# Redesigning a nanobody against oligo-1,6-glucosidase

The target was oligo-1,6-glucosidase from Bacilli.

Target sequence: MPTDQNQVNVEKELASGKIFDYYQKLIKLRKNEKLISDGHIKMFLKDHPQVFAYERFLDNSDKKVLVFTNFYGKECQAKLPKEYVNKNYQVLISNYEHNSNQFKQEIILKPYEVLAVVI

Starting nanobody, numbered sequentially along the chain: QVQLQESGGGLVQAGGSLRLSCAASGSTFGIVQSGWYRQAPGKEREFVAAISIDDTTKYADSVKGRFTISRDNAKNTVYLQMNSLKPEDTAVYYCAVGQPTYPLRPYWGQGTQVTVSS

Here is the predicted structure of the unmutated complex.
Amino acid sequence: MPTDQNQVNVEKELASGKIFDYYQKLIKLRKNEKLISDGHIKMFLKDHPQVFAYERFLDNSDKKVLVFTNFYGKECQAKLPKEYVNKNYQVLISNYEHNSNQFKQEIILKPYEVLAVVI
Amino acid sequence: QVQLQESGGGLVQAGGSLRLSCAASGSTFGIVQSGWYRQAPGKEREFVAAISIDDTTKYADSVKGRFTISRDNAKNTVYLQMNSLKPEDTAVYYCAVGQPTYPLRPYWGQGTQVTVSS
């Protein structure tokens, strides 16, 4: 019966990692939905010529979402506030791939990069 | 979903002024930044101006001192006042907004043509 072959192909696609990575992004967004929808907003990096950055937070939680947007079509660097340096983060959304999970003293943002992380 | 409608473009003589408007409708929850981009024929889309929810502004070097971005929260509208226009400002101008809860690209409108004659 060839019906088993079709079911195996679907399961193989789900296990390939591309579909799994998509589900991981959905799970991360749902876990942070209240912080993203209801959280307060504090802008930072206000003096930077190319970047908007802001923090979302709730009064009763240490969990924060940070969002960075590079408006320019050129790479840029931004010095992070000391409170974020060496913090571990988990990527929620980006239009670029990220291999790091810890902030350094500076962040590098690629052309038109949008990066949202949770700390 | 957010829908954006640009207006206010047109033909103007060099040295003249135009005011662009970008009205946002639909699900505008979570918009914390808005901006204007432009694209001239044969060129890549480039940044013009941006404004954040706390009224912090950013401008491309080529428009500083001539363009002013502003917003009206009650109308969900962002404006771009363009003064001292030059032929090199000729482009299609696009409004964009950014939300962290949506897929990776900002929402874009259809654009409005600005043509500056010498």
């Amino acid at each position: 019966m060839p019906t088993d072959q079709n079911q195996v192909n679907v399961e193989k696609e789900l296990a390939s990692g591309k579909i799994f990575d998509y589900y991981q992004k959905l799970i991360k967004l749902r876990k942070n939905e209240k912080l993203i929808s209801d959280g307060h907003i504090k802008m930072f990096l206000k003096d930077h010529p190319q970047v908007f950055a802001y923090e979302r937070f709730l009064d009763n939680s240490d969990k924060k979402v940070l969002v960075f947007t590079n408006f320019y079509g050129k790479e840029c660097q931004a010095k992070l506030p000391k409170e974020y340096v060496n913090k571990n983060y988990q990527v929620l959304i980006s239009n670029y791939e990220h291999n790091s999970n810890q902030f350094k003293q500076e962040i590098i943002l690629k052309p038109y990069e949008v990066l949202a992380v949770v700390i | 979903q957010v829908q954006l409608q640009e207006s206010g473009g047109g033909l103007v003589q060099a040295g003249g002024s135009l005011r662009l408007s970008c009205a946002a409708s639909g699900s505008t929850f979570g918009i914390v930044q808005s901006g204007w981009y432009r694209q001239a024929p044969g060129k890549e889309r480039e940044f013009v101006a941006a404004i954040s929810i706390d009224d912090t502004t950013k401008y491309a070097d080529s428009v500083k001192g001539r363009f002013t971005i502003s917003r009206d929260n009650a109308k969900n509208t962002v404006y771009l006042q363009m003064n001292s226009l030059k032929p090199e400002d000729t482009a299609v101008y696009y409004c964009a907004v950014g939300q962290p809860t949506y897929p990776l690209r900002p929402y874009w409108g259809q654009g409005t043509q600005v043509t500056v004659s010498s």

Nothing was measured in the lab: every structure and outcome here was computed.

## CDR1, CDR2 and the surface around target Phe52

The first trial changed binder serine 52 to asparagine, and the variant underperformed the parent sequence (the best design so far) in predicted binding. This CDR2 serine had rested against target Met43 and Phe52. With asparagine the binder could not be placed reliably, perhaps because the site had little room for a larger side chain.

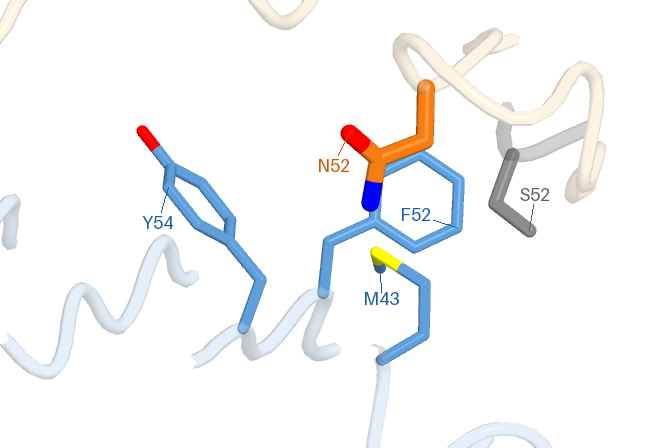
Serine 52 to asparagine, with the old side chain in gray, the new one in orange, and target Met43, Phe52 and Tyr54 in blue. The close-ups each come from a single predicted structure, whose polar contacts are dashed; a bond that most other predictions lack is treated as absent in the text.

With glutamine 33 to isoleucine, isoleucine 53 to glutamate, lysine 58 to histidine and threonine 101 to isoleucine, predicted binding was far worse. Binder Gln33 had hydrogen-bonded to target Thr69, binder Ile53 had touched target Ile41, and binder Lys58 had hydrogen-bonded to the backbone of target Lys46, His48 and Val51. No dependable pose emerged. Histidine's shorter reach or a charge beside a hydrophobic residue could each have hurt.

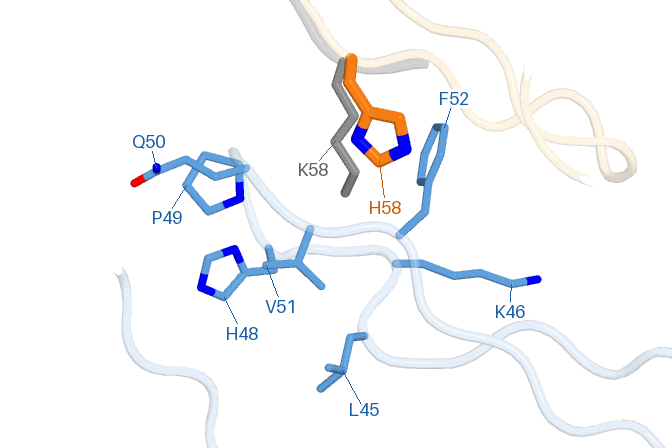
Lysine 58 to histidine, overlaid on the parent pose near target Lys46, His48, Val51 and Phe52.

The next trial combined phenylalanine 29 to tyrosine with glutamine 33, isoleucine 53 and tyrosine 102 each to arginine, and was predicted to bind far worse. Its placement was uncertain, but binder positions 33 and 53 had faced target Phe52 and Ile41, respectively. Such nonpolar partners would offer arginine little compensation for losing its water.

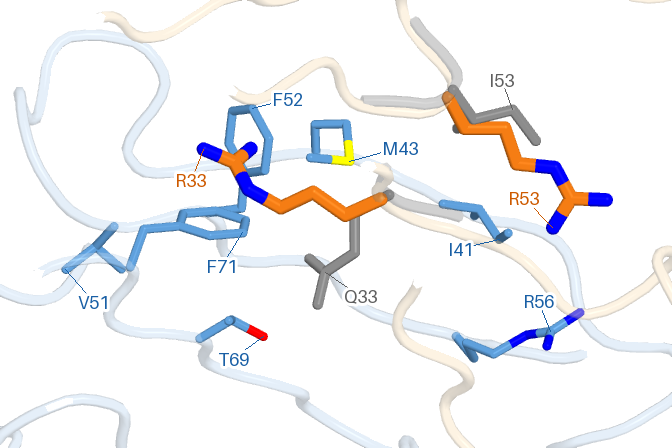
Glutamine 33 and isoleucine 53 to arginine, overlaid on the parent pose near target Ile41, Phe52 and Thr69.

The form with phenylalanine 29 to tyrosine, valine 32 to leucine, lysine 58 to arginine and leucine 104 to glutamine was expected to grip far less tightly. Binder Val32 had lain against target Ile41 and Tyr54, and binder Leu104 against target Ile93, Ser94 and Asn95. Keeping a positive charge at position 58 was not enough, though without a credible pose no single cause stood out.

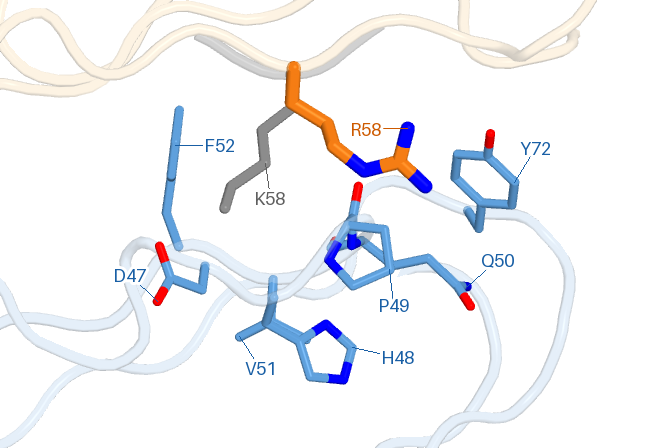
Lysine 58 to arginine, overlaid on the parent pose near target His48, Val51 and Phe52.

A variant carrying phenylalanine 29 to leucine, valine 32 to tyrosine, lysine 58 to phenylalanine and tyrosine 102 to phenylalanine fell far short of the parent sequence in modelled binding. It found no convincing position on the target. Phenylalanine could not donate the lysine's hydrogen bonds, and tyrosine may have crowded the valine's site.

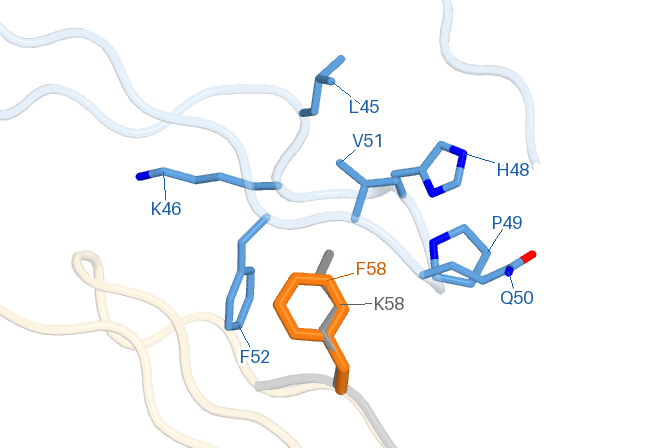
Lysine 58 to phenylalanine, overlaid on the parent pose near target Lys46, His48 and Phe52.

With lysine 58 to glutamate alone, predicted binding was far worse. The lysine had laid its chain against target Phe52 while hydrogen-bonding to the neighbouring backbone. The new pose was unresolved, but the likely chemistry was simple: backbone carbonyls welcome an ammonium group and repel a carboxylate.

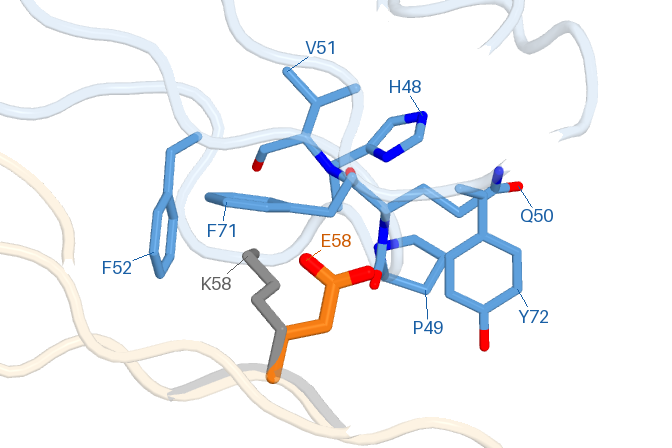
Lysine 58 to glutamate, overlaid on the parent pose near target His48, Val51 and Phe52.

Pairing lysine 58 to alanine with leucine 104 to tyrosine gave a nanobody predicted to bind far worse. Alanine could not reach the target backbone, and tyrosine put a rigid ring where the CDR3 leucine had met target Ile93 through Asn95. No trustworthy pose resulted, and the lysine's loss was a plausible cause, though not isolated here.

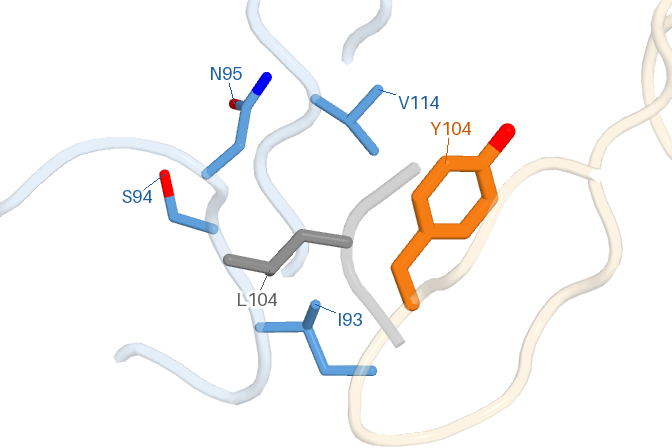
Leucine 104 to tyrosine, overlaid on the parent pose near target Ile93, Ser94, Asn95 and Val114.

## The aromatic face at target Phe52 and Phe71

The form with alanine 50 to tryptophan, proline 100 to valine, threonine 101 to isoleucine and leucine 104 to tyrosine was expected to grip less tightly. Binder Ala50 had tucked its methyl against target Phe52 and Phe71, whereas binder Pro100 and Thr101 had only grazed the target. Tryptophan may have been too bulky, but the structure was too uncertain to tell.

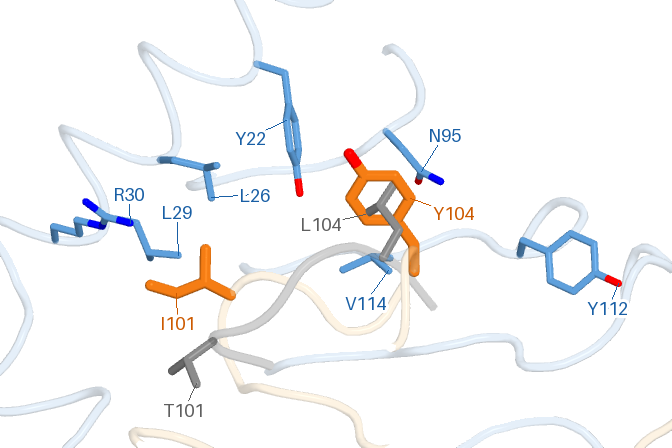
Leucine 104 to tyrosine and threonine 101 to isoleucine, with target Tyr22, Leu29, Asn95 and Tyr112.

Alanine 50 to valine with isoleucine 53 to methionine underperformed the parent sequence in predicted binding. Both CDR2 positions stayed hydrophobic, yet the binder lost its well-defined placement. That suggested shape mattered as well as hydrophobicity against target Phe52, Phe71 or Ile41. The starting design remained the parent sequence.

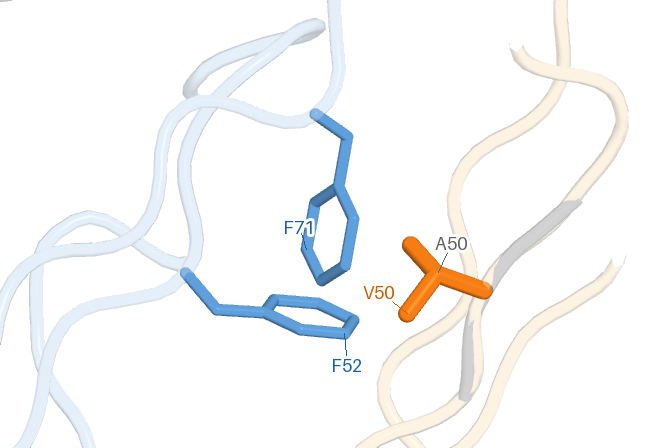
Alanine 50 to valine, overlaid on the parent pose beside target Phe52 and Phe71.

With glutamine 33 to phenylalanine and glycine 98 to tryptophan, predicted binding was better. In CDR1, Phe33 gave up the hydrogen bond to target Thr69 but packed against that residue and target Phe52, Tyr54 and Phe71. In CDR3, Trp98 reached target Phe71, where glycine had made no lasting contact. Covering an aromatic face with rings probably helped, though neither substitution could take the credit alone. Both were carried forward.

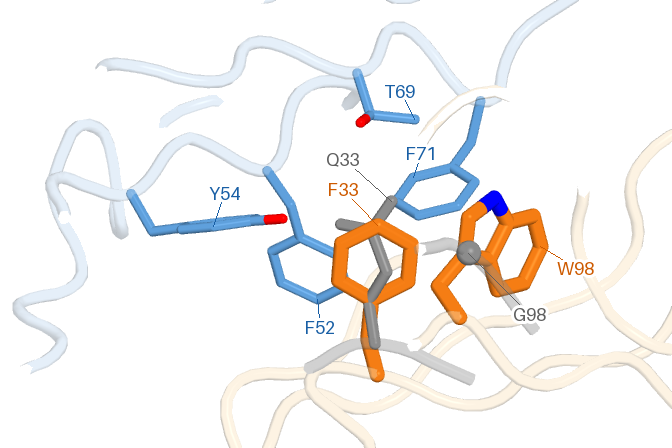
Glutamine 33 to phenylalanine and glycine 98 to tryptophan, with target Phe52, Tyr54, Thr69 and Phe71.

Next came phenylalanine 33 and tryptophan 98 to alanine, plus aspartates 54 and 55 to glycine, a variant predicted to bind far worse. It removed both rings from the aromatic face, along with the salt bridge from binder Asp54 to target Lys46. The pose became indeterminate, and lost aromatic packing seemed a reasonable explanation.

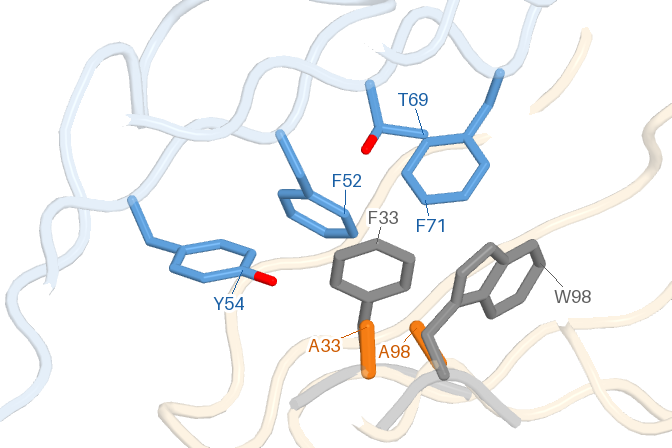
Phenylalanine 33 and tryptophan 98 to alanine, overlaid on the parent pose near target Phe52, Tyr54 and Phe71.

## CDR3 near target Ile36 and Ile93, and the CDR2 flank

The proline 103 to tyrosine form was expected to grip more tightly. The proline had merely brushed target Ile93 and Val114, while the tyrosine settled against target Leu29, Ile36, Ile93 and Ala116. Binder Pro100 also gained contact with target Ile36. Filling this aliphatic patch apparently outweighed some lost CDR2 packing, and Tyr103 joined the parent sequence.

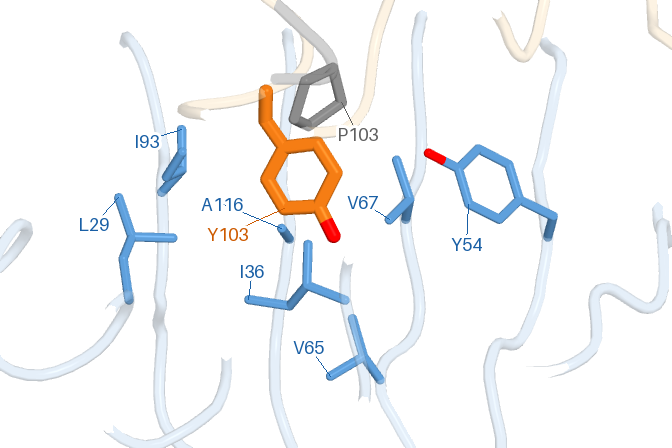
Proline 103 to tyrosine, with target Leu29, Ile36, Ile93 and Ala116.

Alanine 50 to phenylalanine with serine 52 to methionine fell far below the parent sequence in computed binding. Each larger side chain added a partner: target Phe52 for the phenylalanine, target Met43 for the methionine. But the pose shifted, and CDR3 lost contacts with target Ile36 and Leu29. Extra bulk in CDR2 may have levered the binder out of a better fit.

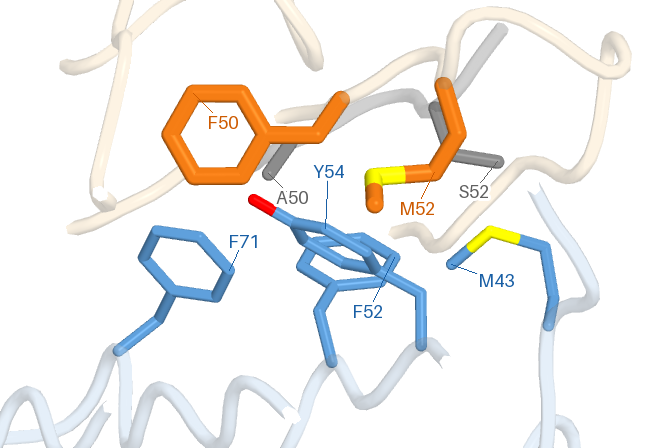
Serine 52 to methionine and alanine 50 to phenylalanine, with target Met43, Phe52, Tyr54 and Phe71.

With isoleucines 51 and 53 to valine, aspartate 54 to glycine and proline 100 to leucine, predicted binding was far better. In a shifted pose, binder Val53 met target Tyr54 as well as Ile41, and binder Leu100 touched target Ala116 where the proline had touched Ile36. Binder Phe29 came to lie along the target helix at Glu33, Ile36 and Ser37, while binder Val51 stayed marginal.

There were losses too, including the salt bridge to target Lys46 and the hydrogen bond from binder Lys58 to target Val51. The gain may have come from reseating the whole binder, and could not be assigned to one substitution. All four were kept.

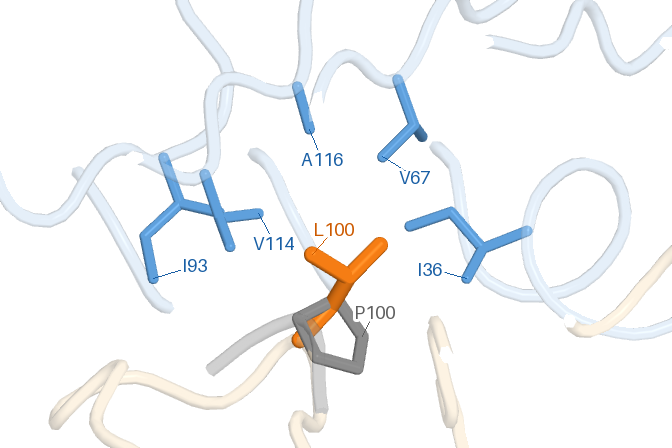
Proline 100 to leucine, with the old binder overlaid on the new pose near target Ile36, Ile93 and Ala116.

Threonine 56 to serine with tyrosine 103 to phenylalanine gave a variant predicted to bind about the same. Serine kept the threonine's contact with target Phe52. In the reseated parent, binder Tyr103 lay near the target's N-terminus, hydrogen-bonding to the backbone of Asn9 and Val10. Phenylalanine lost those bonds and leaned on target Val8, Val10 and Glu13, perhaps an even trade. Neither substitution was retained.

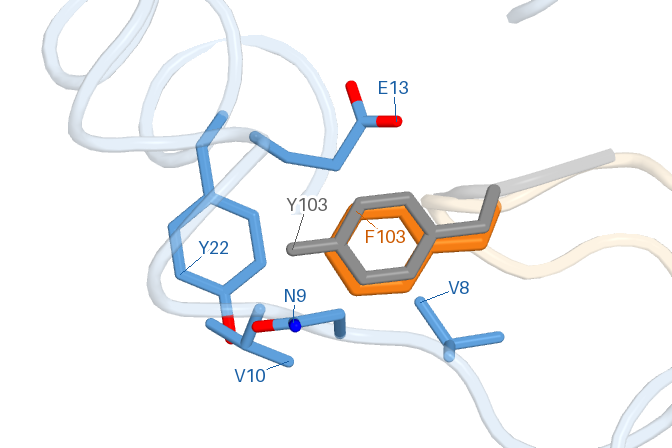
Tyrosine 103 to phenylalanine, with target Val8, Asn9, Val10 and Glu13.

The form with tyrosine 103 to proline and proline 106 to glycine was expected to grip more tightly. Neither new residue touched the target consistently, so their own contacts did not explain the result. Binder Leu100, however, gained target Ile36 and Ile93, suggesting that the loop had settled differently. Tyrosine had helped while it occupied that patch, and probably became dispensable once the leucine could fill it. Both substitutions entered the parent sequence.

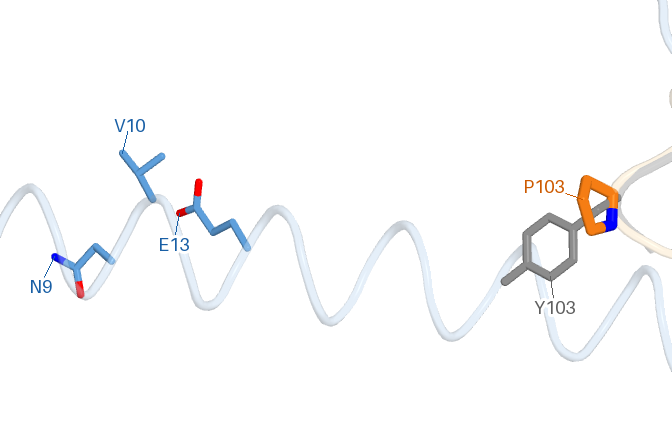
Tyrosine 103 to proline, with target Asn9, Val10 and Glu13.

A variant with threonine 56 to isoleucine, threonine 57 to valine, leucine 100 to phenylalanine and leucine 104 to methionine underperformed the parent sequence in predicted binding. Binder Ile56 and Phe100 spread over more hydrophobic surface, but binder Met104 lacked the leucine's contacts with target Ser94 and Asn95. The pose also moved, taking binder Phe29 off target Ile36 and Ser37. Local gains seemed to have cost packing elsewhere.

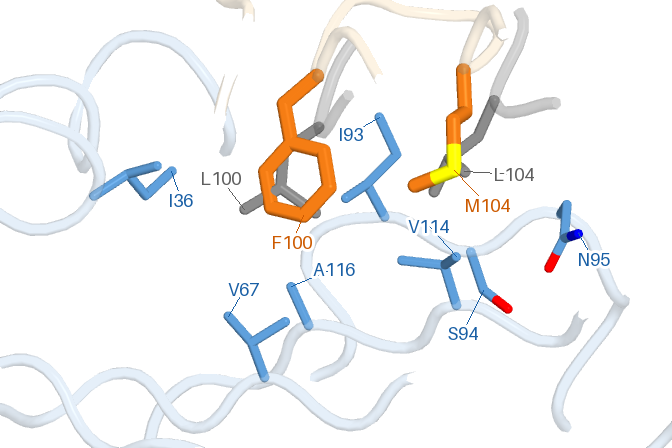
Leucine 100 to phenylalanine and leucine 104 to methionine, with target Ile36, Val67, Ile93, Asn95 and Val114.

With valine 53 to glycine and leucine 100 to isoleucine, predicted binding was far worse. Glycine scarcely reached target Ile41 and Tyr54, and isoleucine met target Val67 instead of Ile36, Ile93 and Ala116. Binder Phe29 and Val32 lost contacts too. The missing valine side chain, isoleucine's branch close to the backbone, or both could have been responsible.

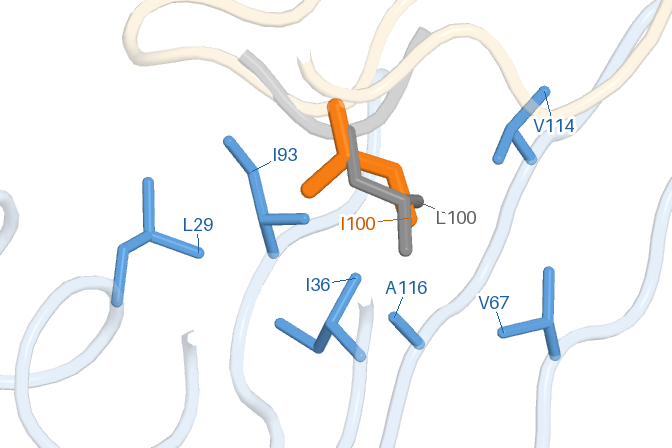
Leucine 100 to isoleucine, with target Ile36, Val67, Ile93 and Ala116.

## The whole interface

The best design overall was: QVQLQESGGGLVQAGGSLRLSCAASGSTFGIVFSGWYRQAPGKEREFVAAVSVGDTTKYADSVKGRFTISRDNAKNTVYLQMNSLKPEDTAVYYCAVWQLTYPLRGYWGQGTQVTVSS

It was predicted to bind far better than the start, with a confidently modelled interface. Its new residues were Phe33, Val51, Val53, Gly54, Trp98, Leu100 and Gly106, position 103 having returned to proline.

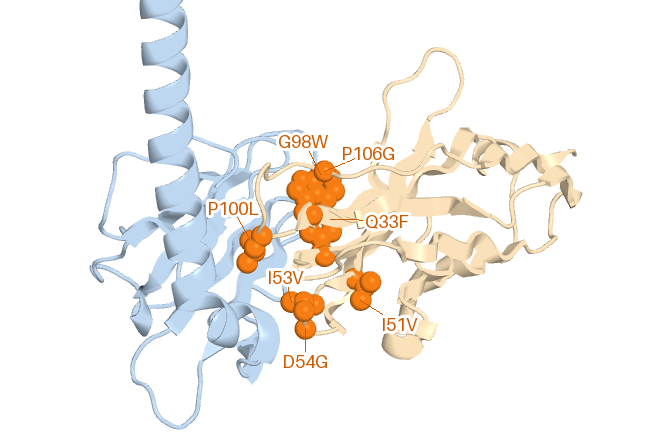
The final complex, with the target in pale blue, the binder in pale orange, and side chains that differ from the start as orange spheres.

The predictions favored closely fitted hydrophobic packing with a polar anchor. That anchor was binder Lys58, hydrogen-bonded to the backbone of target Lys46 and His48. Every variant replacing it fared far worse, although only glutamate was tried alone. Aromatic side chains were favored as a pair at binder positions 33 and 98, the first ending on target Phe52, Thr69 and Phe71, the second on target Tyr112 and Val114. The binder's framework Tyr37 and Phe47 extended that aromatic cover, while its Phe29 and Tyr102 lay against target helices.

Aliphatic side chains served elsewhere in the best model: binder Val32 and Val53 around target Tyr54, binder Leu100 on target Ile36, Ile93 and Ala116, and binder Leu104 along target Ile93 through Asn95. Binder positions 50 and 52 did best kept small. Mostly on the evidence of combined substitutions, the predictions disfavored charge at binder positions 33 and 53, stripping away the aromatic pair, and added bulk that won local contacts while displacing the other loops.